# Recognizing a basic, aromatic surface on ribosomal protein eL22

A surface rich in lysine and arginine, with aromatic rings lying among the charges, presents a binder with a mixed problem. The charged groups are flexible and well hydrated, so pairing with them must repay the cost of displacing water, while the rings offer contact that depends on shape. Here that surface belongs to the large ribosomal subunit protein eL22 from Sar, and its partner is an 81-residue minibinder.

Target sequence: MGKQTVFKKGGKTQKKIALKYTINCKLPIEDNVIVLNDFENFLKQRIKVDGKAGNLGSSVTVSKDSQSVVVQSSIPFSKRYLKYLSKKYLKKQELKEYLRVVATGKNNYELRYFNIQNDEAAE

Starting binder: QKYELDFDPEDDPDEAAEDYAVAFLVEYYGMSVNEAMLALERIFPPKEGGENYQLYTEEEQDAYYAQFTPETVKEHYEANQ

All structures here are predicted, and each binding outcome is computed from them rather than measured.

In the starting model, the binder's second helix lays Val33, Asn34, Met37, Leu38 and Glu41 across a target patch formed by Pro76, Phe77, Ser78, Arg80, Tyr81 and Tyr84. Acidic residues of the binder's opening loop and first helix pair with the surrounding positive charges. Each variant is made from, and compared with, the current lead, the best design up to that point.

## D8S/V33T

D8S/V33T ranks worse than the starting design. In that design, binder Asp8 rests against target Lys96, and Val33 against target Tyr81 and Tyr84. The variant has no reliable pose, so its contacts are unknown. Threonine replaces a methyl group with a hydroxyl, which may suit the rings poorly, but the loss of Asp8 could also contribute.

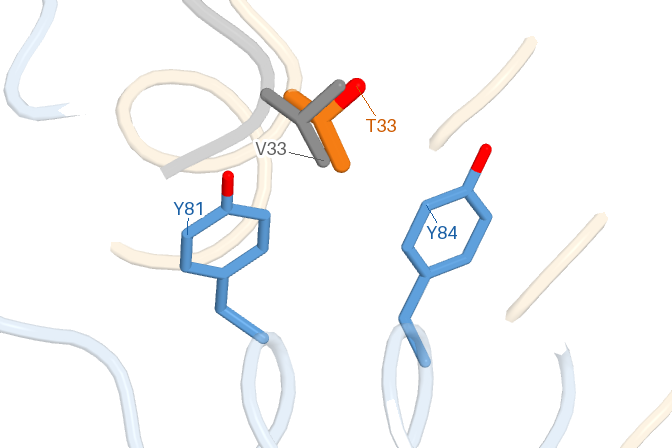
V33T beside target Tyr81 and Tyr84, with the old side chain gray, the new one orange and target residues blue. Only one of the repeated predictions is pictured each time, with dashes for its possible hydrogen bonds; only those that persist from model to model count as bonds in the text.

## V22T/F68L

V22T/F68L is predicted to stabilize the complex and becomes the current lead. Neither position, in the first helix and a loop respectively, holds a lasting target contact before or after mutation. Binder Asp6 gains a salt bridge to target Lys88, which suggests an indirect effect.

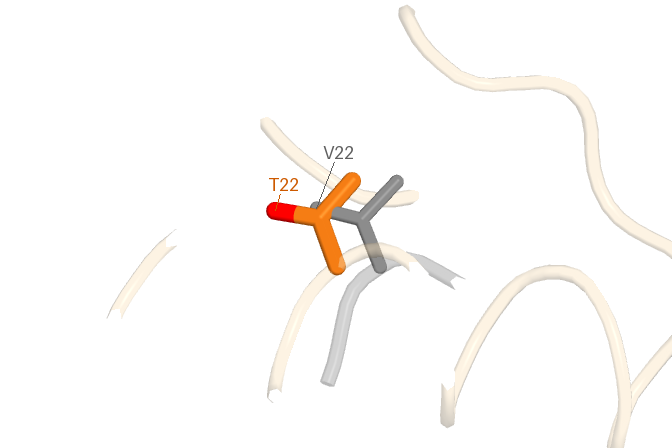
V22T, with no target residue near enough to draw.

## E4R/L38Q

Computed binding goes down sharply with E4R/L38Q, and no dependable pose emerges. In the lead, loop residue Glu4 pairs with target Lys48 and hydrogen-bonds through its backbone to target Tyr84, while Leu38 covers target Pro76, Phe77 and Ser78. Reversing the charge and making the cover polar are both plausible costs.

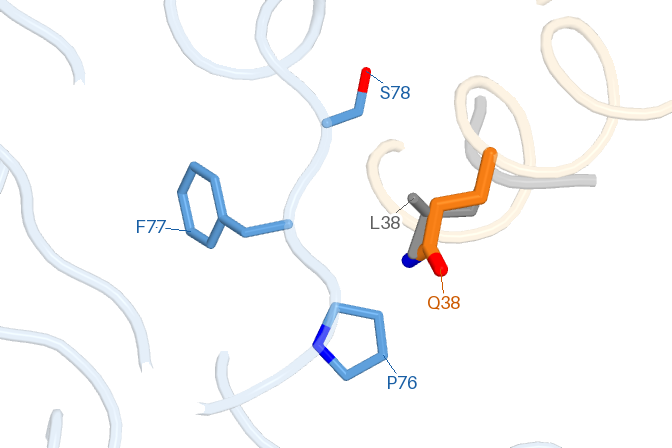
L38Q with target Pro76, Phe77 and Ser78.

## E15Y/N34Y/G50Q

The calculation disfavors E15Y/N34Y/G50Q. In a shifted pose, binder Tyr15 lies against target Lys83, Lys87 and Arg100, but the salt bridges from Glu15 to those lysines are gone. Binder Tyr34 reaches target Val49 and Phe77 while giving up the hydrogen bond from Asn34 to the target Ser78 backbone. Loop residue Gln50 finds no regular partner. The added aromatic contact apparently fails to repay the lost polar interactions.

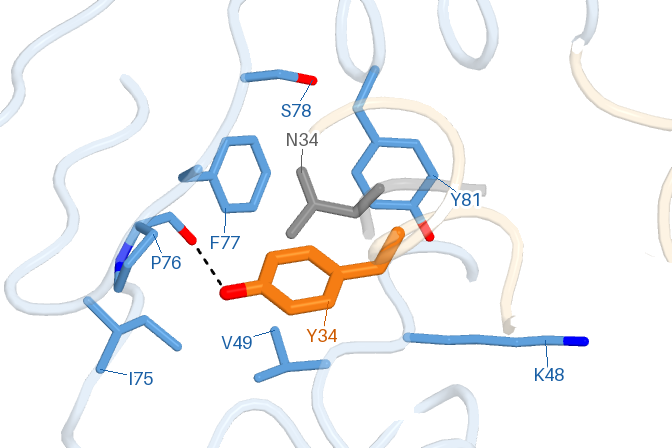
N34Y among target residues including Val49, Pro76, Phe77, Ser78 and Tyr81.

## Y3F/E48K/G49Q

Y3F/E48K/G49Q ranks worse. Binder position 3 has no persistent contact in either form, and loop residues Glu48 and Gly49 only graze target Lys106. The pose moves, with Gln49 still grazing that lysine and Lys48 unengaged. These contacts explain little, although added positive charge may be unwelcome near a basic surface.

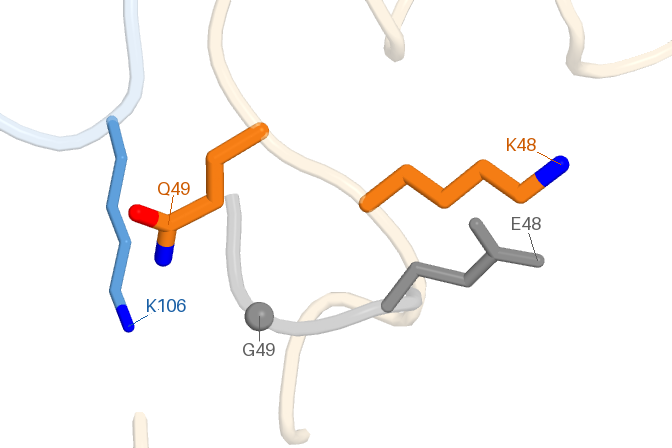
G49Q and E48K near target Lys106, with the old binder overlaid on the new pose.

## D8G/L38F/E48Q

D8G/L38F/E48Q is predicted to destabilize the complex greatly, leaving its geometry uncertain. The binder loses Asp8, which forms a salt bridge with target Lys96 in the lead, along with the peripheral charge of Glu48. Phenylalanine keeps binder position 38 nonpolar, but its rigid ring may not fit where leucine does.

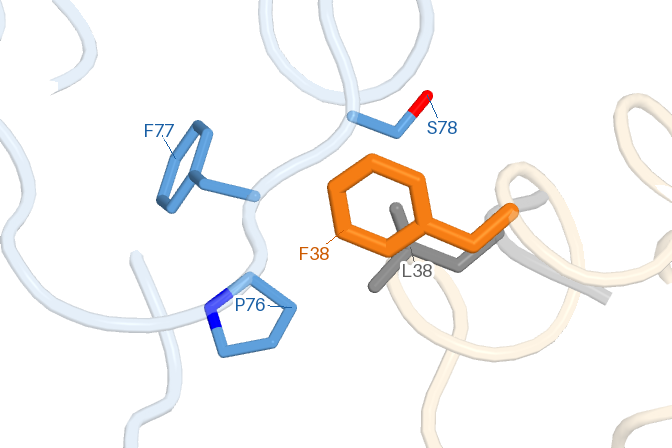
L38F with target Pro76, Phe77 and Ser78, the variant overlaid on the earlier pose.

## N34F/M37E

N34F/M37E ranks far worse and cannot be placed reliably on the target. Phenylalanine cannot reproduce the hydrogen bonds from binder Asn34 to the backbone of target Pro76 and Ser78. Binder Met37 lies against target Arg80, Tyr81 and Tyr84, where a glutamate would probably pay heavily for shedding water despite the nearby arginine.

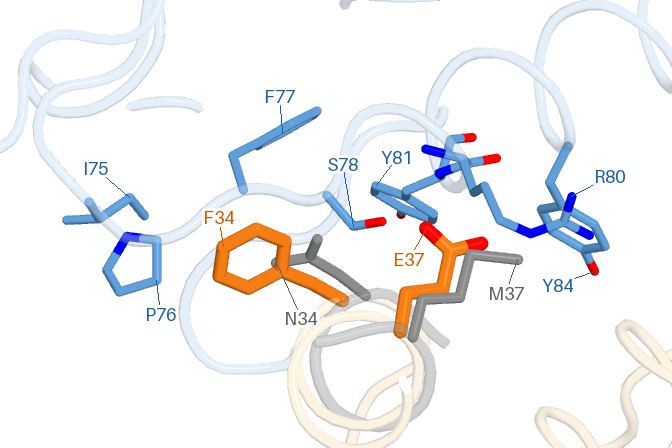
N34F/M37E overlaid on the earlier pose, with target residues including Pro76, Ser78, Arg80, Tyr81 and Tyr84.

## E4V/L38F

E4V/L38F is strongly disfavored, with no trustworthy pose. Valine cannot form the salt bridge from binder Glu4 to target Lys48. The recurrence of L38F in a large loss suggests that shape matters against target Pro76 and Phe77, although neither variant isolates that mutation.

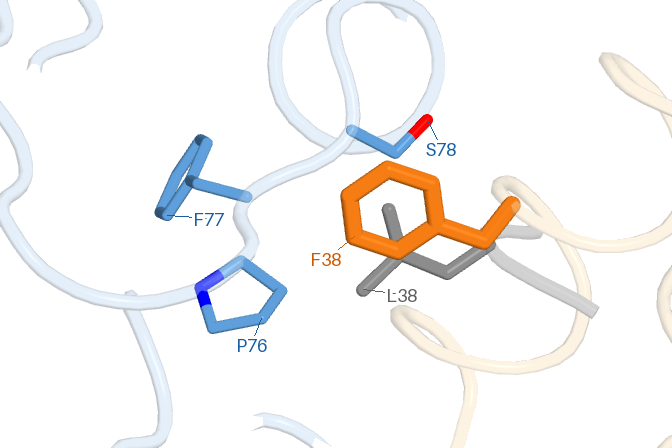
L38F beside target Pro76, Phe77 and Ser78.

## E4P/F7K

With E4P/F7K, computed binding goes down. The lead's opening loop touches target Lys48 through Glu4, and target Tyr84 through both the Glu4 backbone and the Phe7 ring. Neither replacement maintains a contact, and the binder shifts, consistent with a loosened hold on this edge of the site.

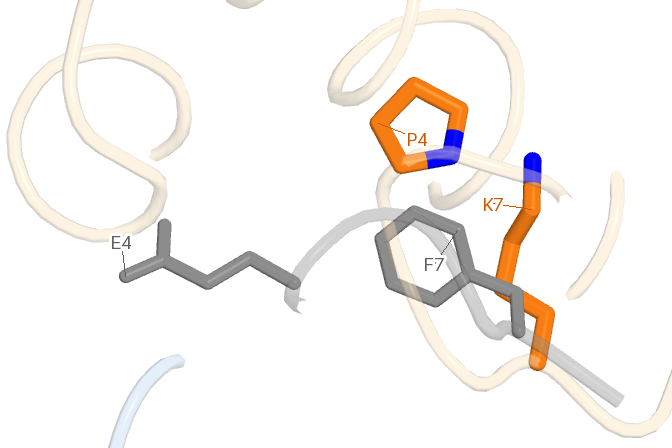
E4P/F7K, with the old binder overlaid on the new pose and no target residue within drawing range.

## D14N/Y20R

D14N/Y20R ranks better and is carried forward in the current lead. Both positions lie in the first helix, without sustained target contact before or after. Elsewhere, binder Glu10 and Glu18 gain salt bridges to target Lys87 and Lys83 respectively, while binder Asp8 and Asp11 lose theirs to target Lys96. This exchange does not clearly explain the gain.

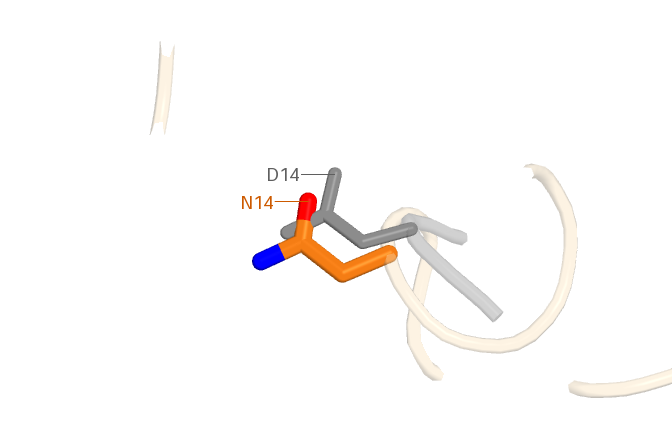
D14N, with no target residue close enough to show.

## E4K/M37Q

E4K/M37Q is predicted to destabilize the complex severely. Binder position 4 has no stable partner in either this lead or the variant. Binder Gln37 still touches target Arg80 but loses methionine's contact with target Tyr81 and Tyr84, and binder Leu38 comes away from target Phe77. Erosion of this nonpolar center is the likelier cause.

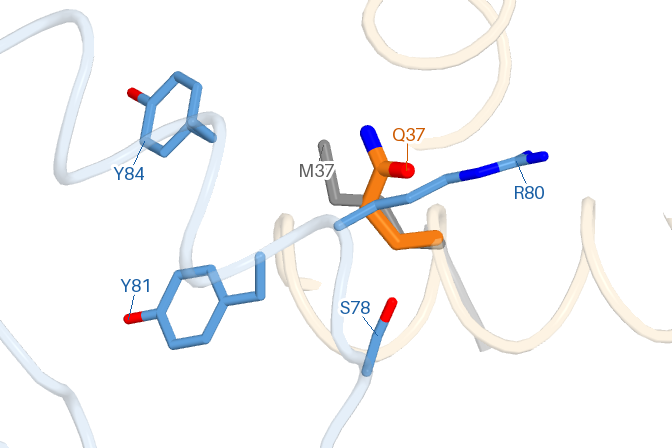
M37Q with target Ser78, Arg80, Tyr81 and Tyr84.

## F7Q/E15K/E51D

F7Q/E15K/E51D is disfavored by the calculation. Binder Gln7 loses the ring contact with target Tyr84, and Lys15 puts a like charge beside target Lys87 in place of a salt bridge. In the lead, loop residue Glu51 engages target Arg80, Lys83, Ala103 and Tyr109, but the shorter Asp51 holds none of them. The pose shifts and other salt bridges disappear, so the cost may be shared.

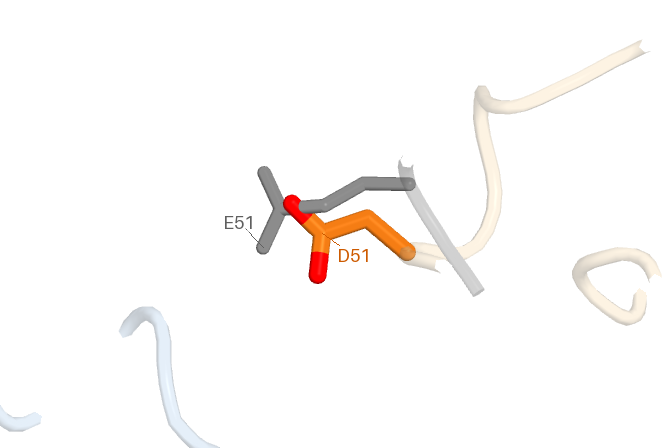
E51D, with the old binder overlaid on the new pose and no target residue near enough to draw.

## D19R/E51V/Y64F

Computed binding goes down for D19R/E51V/Y64F. In the binder's first helix, Arg19 turns a salt bridge with target Lys87 into a meeting of like charges. As the pose changes, binder Val51 trades the glutamate's contacts for one with target Lys79. In the third helix, Phe64 loses tyrosine's faint contact with target Arg80.

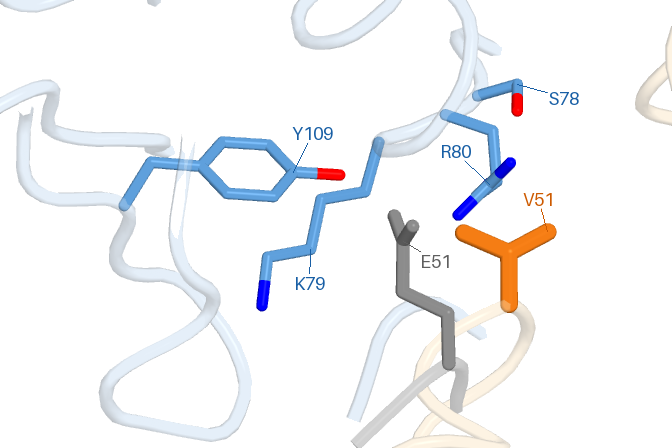
E51V with target Ser78, Lys79, Arg80 and Tyr109, the old binder overlaid on the new pose.

## E51Q/Y64F

E51Q/Y64F leaves computed binding essentially unchanged, and the lead is retained. Neither new residue holds the target, but the binder moves so that its Glu58 pairs with target Arg80 and Lys83, perhaps compensating. Binder Glu51 thus appears replaceable, which makes repulsion at target Lys87 a plausible contributor to the two preceding losses.

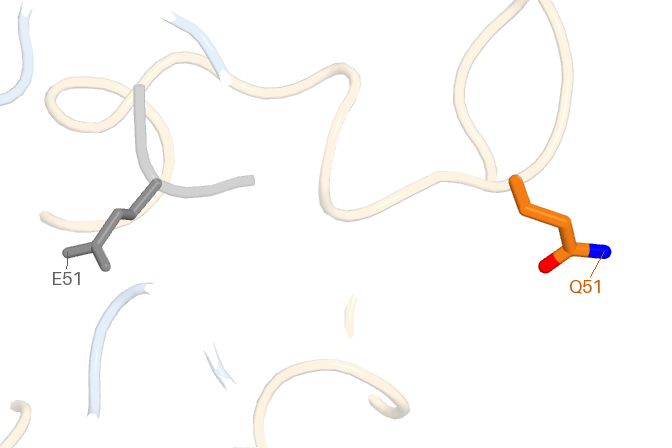
E51Q, with the old binder overlaid on the new pose and no target residue in drawing range.

## G49S/N52D/L55P

Computed binding goes up sharply with G49S/N52D/L55P, which becomes the current lead. Where binder Asn52 only brushes target Gly105, Asp52 forms a salt bridge with target Arg112. In the same loop, position 49 moves its light touch from target Lys106 to Ala103, and position 55 remains unengaged.

Binder Glu48 now pairs with target Lys79, rests on target Ala103 and hydrogen-bonds to target Tyr109. Removing a glycine and adding a proline may restrict the loop to a shape that presents its acids well, although the mutations cannot be credited separately.

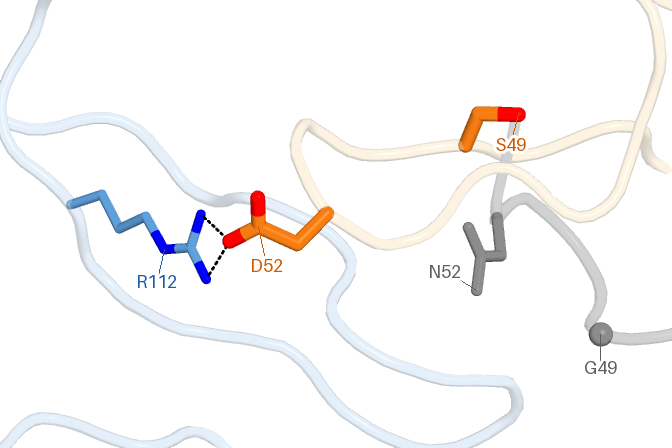
N52D and G49S with target Arg112, the old binder overlaid on the new pose.

## Y3L/M37Q

Y3L/M37Q ranks far worse and yields no credible pose. The lead's Tyr3 only skims target Tyr84 and Lys88, so suspicion falls mainly on placing a polar amide where binder Met37 meets the target tyrosines.

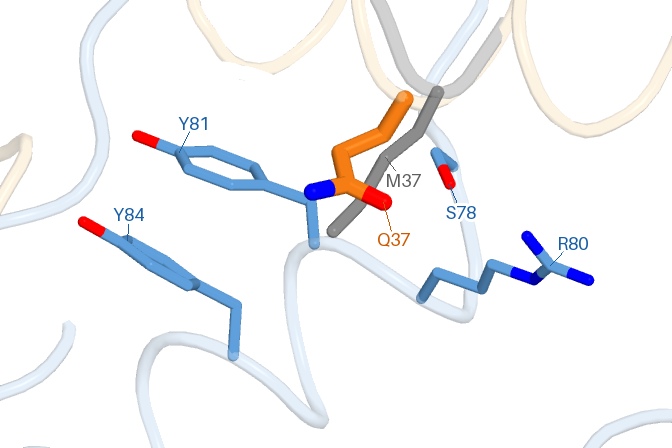
M37Q beside target Ser78, Arg80, Tyr81 and Tyr84.

## E4L/E41L

The calculation strongly disfavors E4L/E41L. In this lead, Glu4 touches target Lys48 and Tyr84, and Glu41 hydrogen-bonds to target Ser78. Neither leucine keeps a contact, the pose shifts, and binder Glu48 loses its interactions with target Lys79, Ala103 and Tyr109. One or both of the replaced glutamates may help to orient the whole binder.

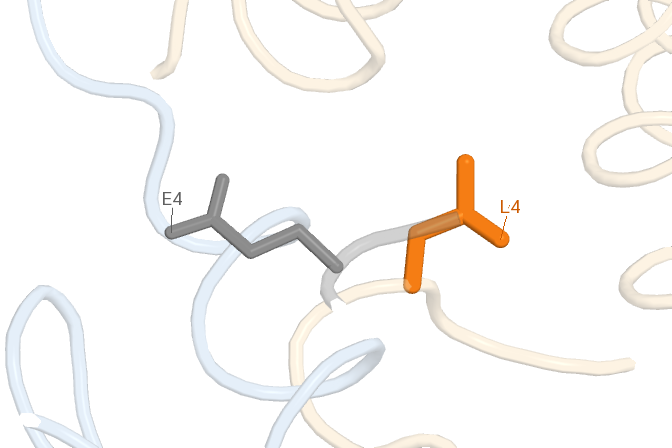
E4L, with the old binder overlaid on the new pose and no target residue close enough to show.

## E10Q/M37Q

E10Q/M37Q is predicted to destabilize the complex greatly, and its pose is unresolved. It neutralizes binder Glu10, a loop residue paired with target Lys87 and Lys96, and again takes methionine from the aromatic patch. M37Q accompanies a large loss with each of its partners, which implicates it without isolating it.

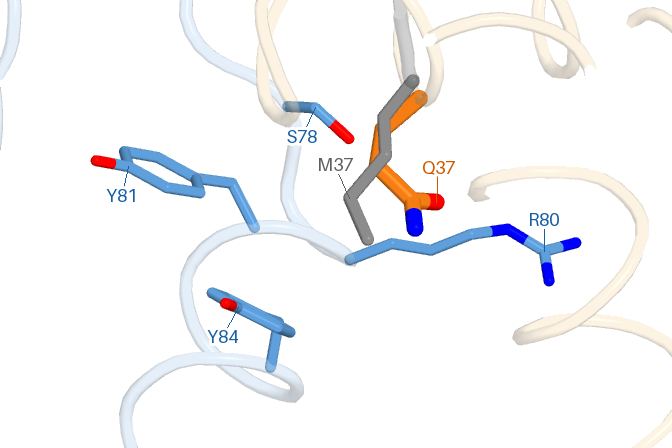
M37Q and target Ser78, Arg80, Tyr81 and Tyr84.

## The resulting design and what the site asks for

The best design overall combines V22T/F68L, D14N/Y20R and G49S/N52D/L55P. It ranks far better than the start, and its interface is predicted with confidence.

Final binder: QKYELDFDPEDDPNEAAEDRATAFLVEYYGMSVNEAMLALERIFPPKESGEDYQPYTEEEQDAYYAQLTPETVKEHYEANQ

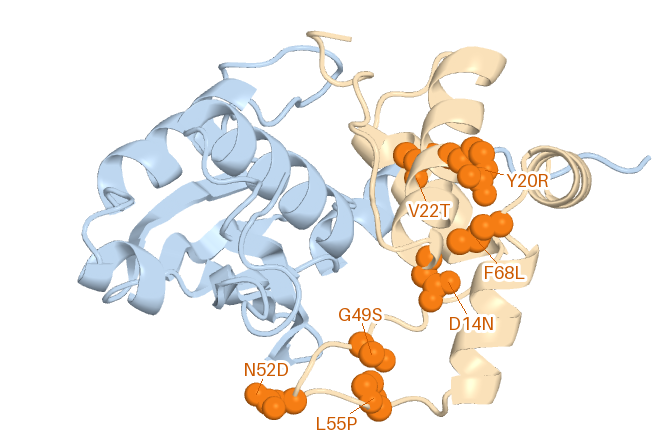
The final complex, with the target pale blue, the binder pale orange and side chains that differ from the start as orange spheres.

The predictions favor a closely fitted nonpolar center, with binder Val33 and Met37 against target Tyr81 and Tyr84, and binder Leu38 against target Pro76 and Phe77. Beside these, they favor hydrogen-bonding side chains: binder Asn34 for the target backbone and binder Glu41 for target Ser78. In the opening loop, binder Glu4 and the Phe7 ring extend the contact with target Tyr84.

Around this center, the predictions favor well-placed acids. Binder Glu10, Glu15 and Asp19 converge on target Lys87, and binder Glu18 meets target Arg80. The loop bearing binder Glu48, Glu51 and Asp52 reaches target Lys79, Arg100 and Arg112. Placement seems to matter more than net charge, since D14N/Y20R is favored while making the binder less negative.

Because the mutations come in groups, preferences at single positions remain inferences. With that limit, the predictions argue against polar replacements in the nonpolar center, aromatic rings at binder positions 34 and 38, a nonpolar residue at position 41, and positive charges facing target Lys87. The favored variants leave the central helix intact and change positions that previously make little or no contact.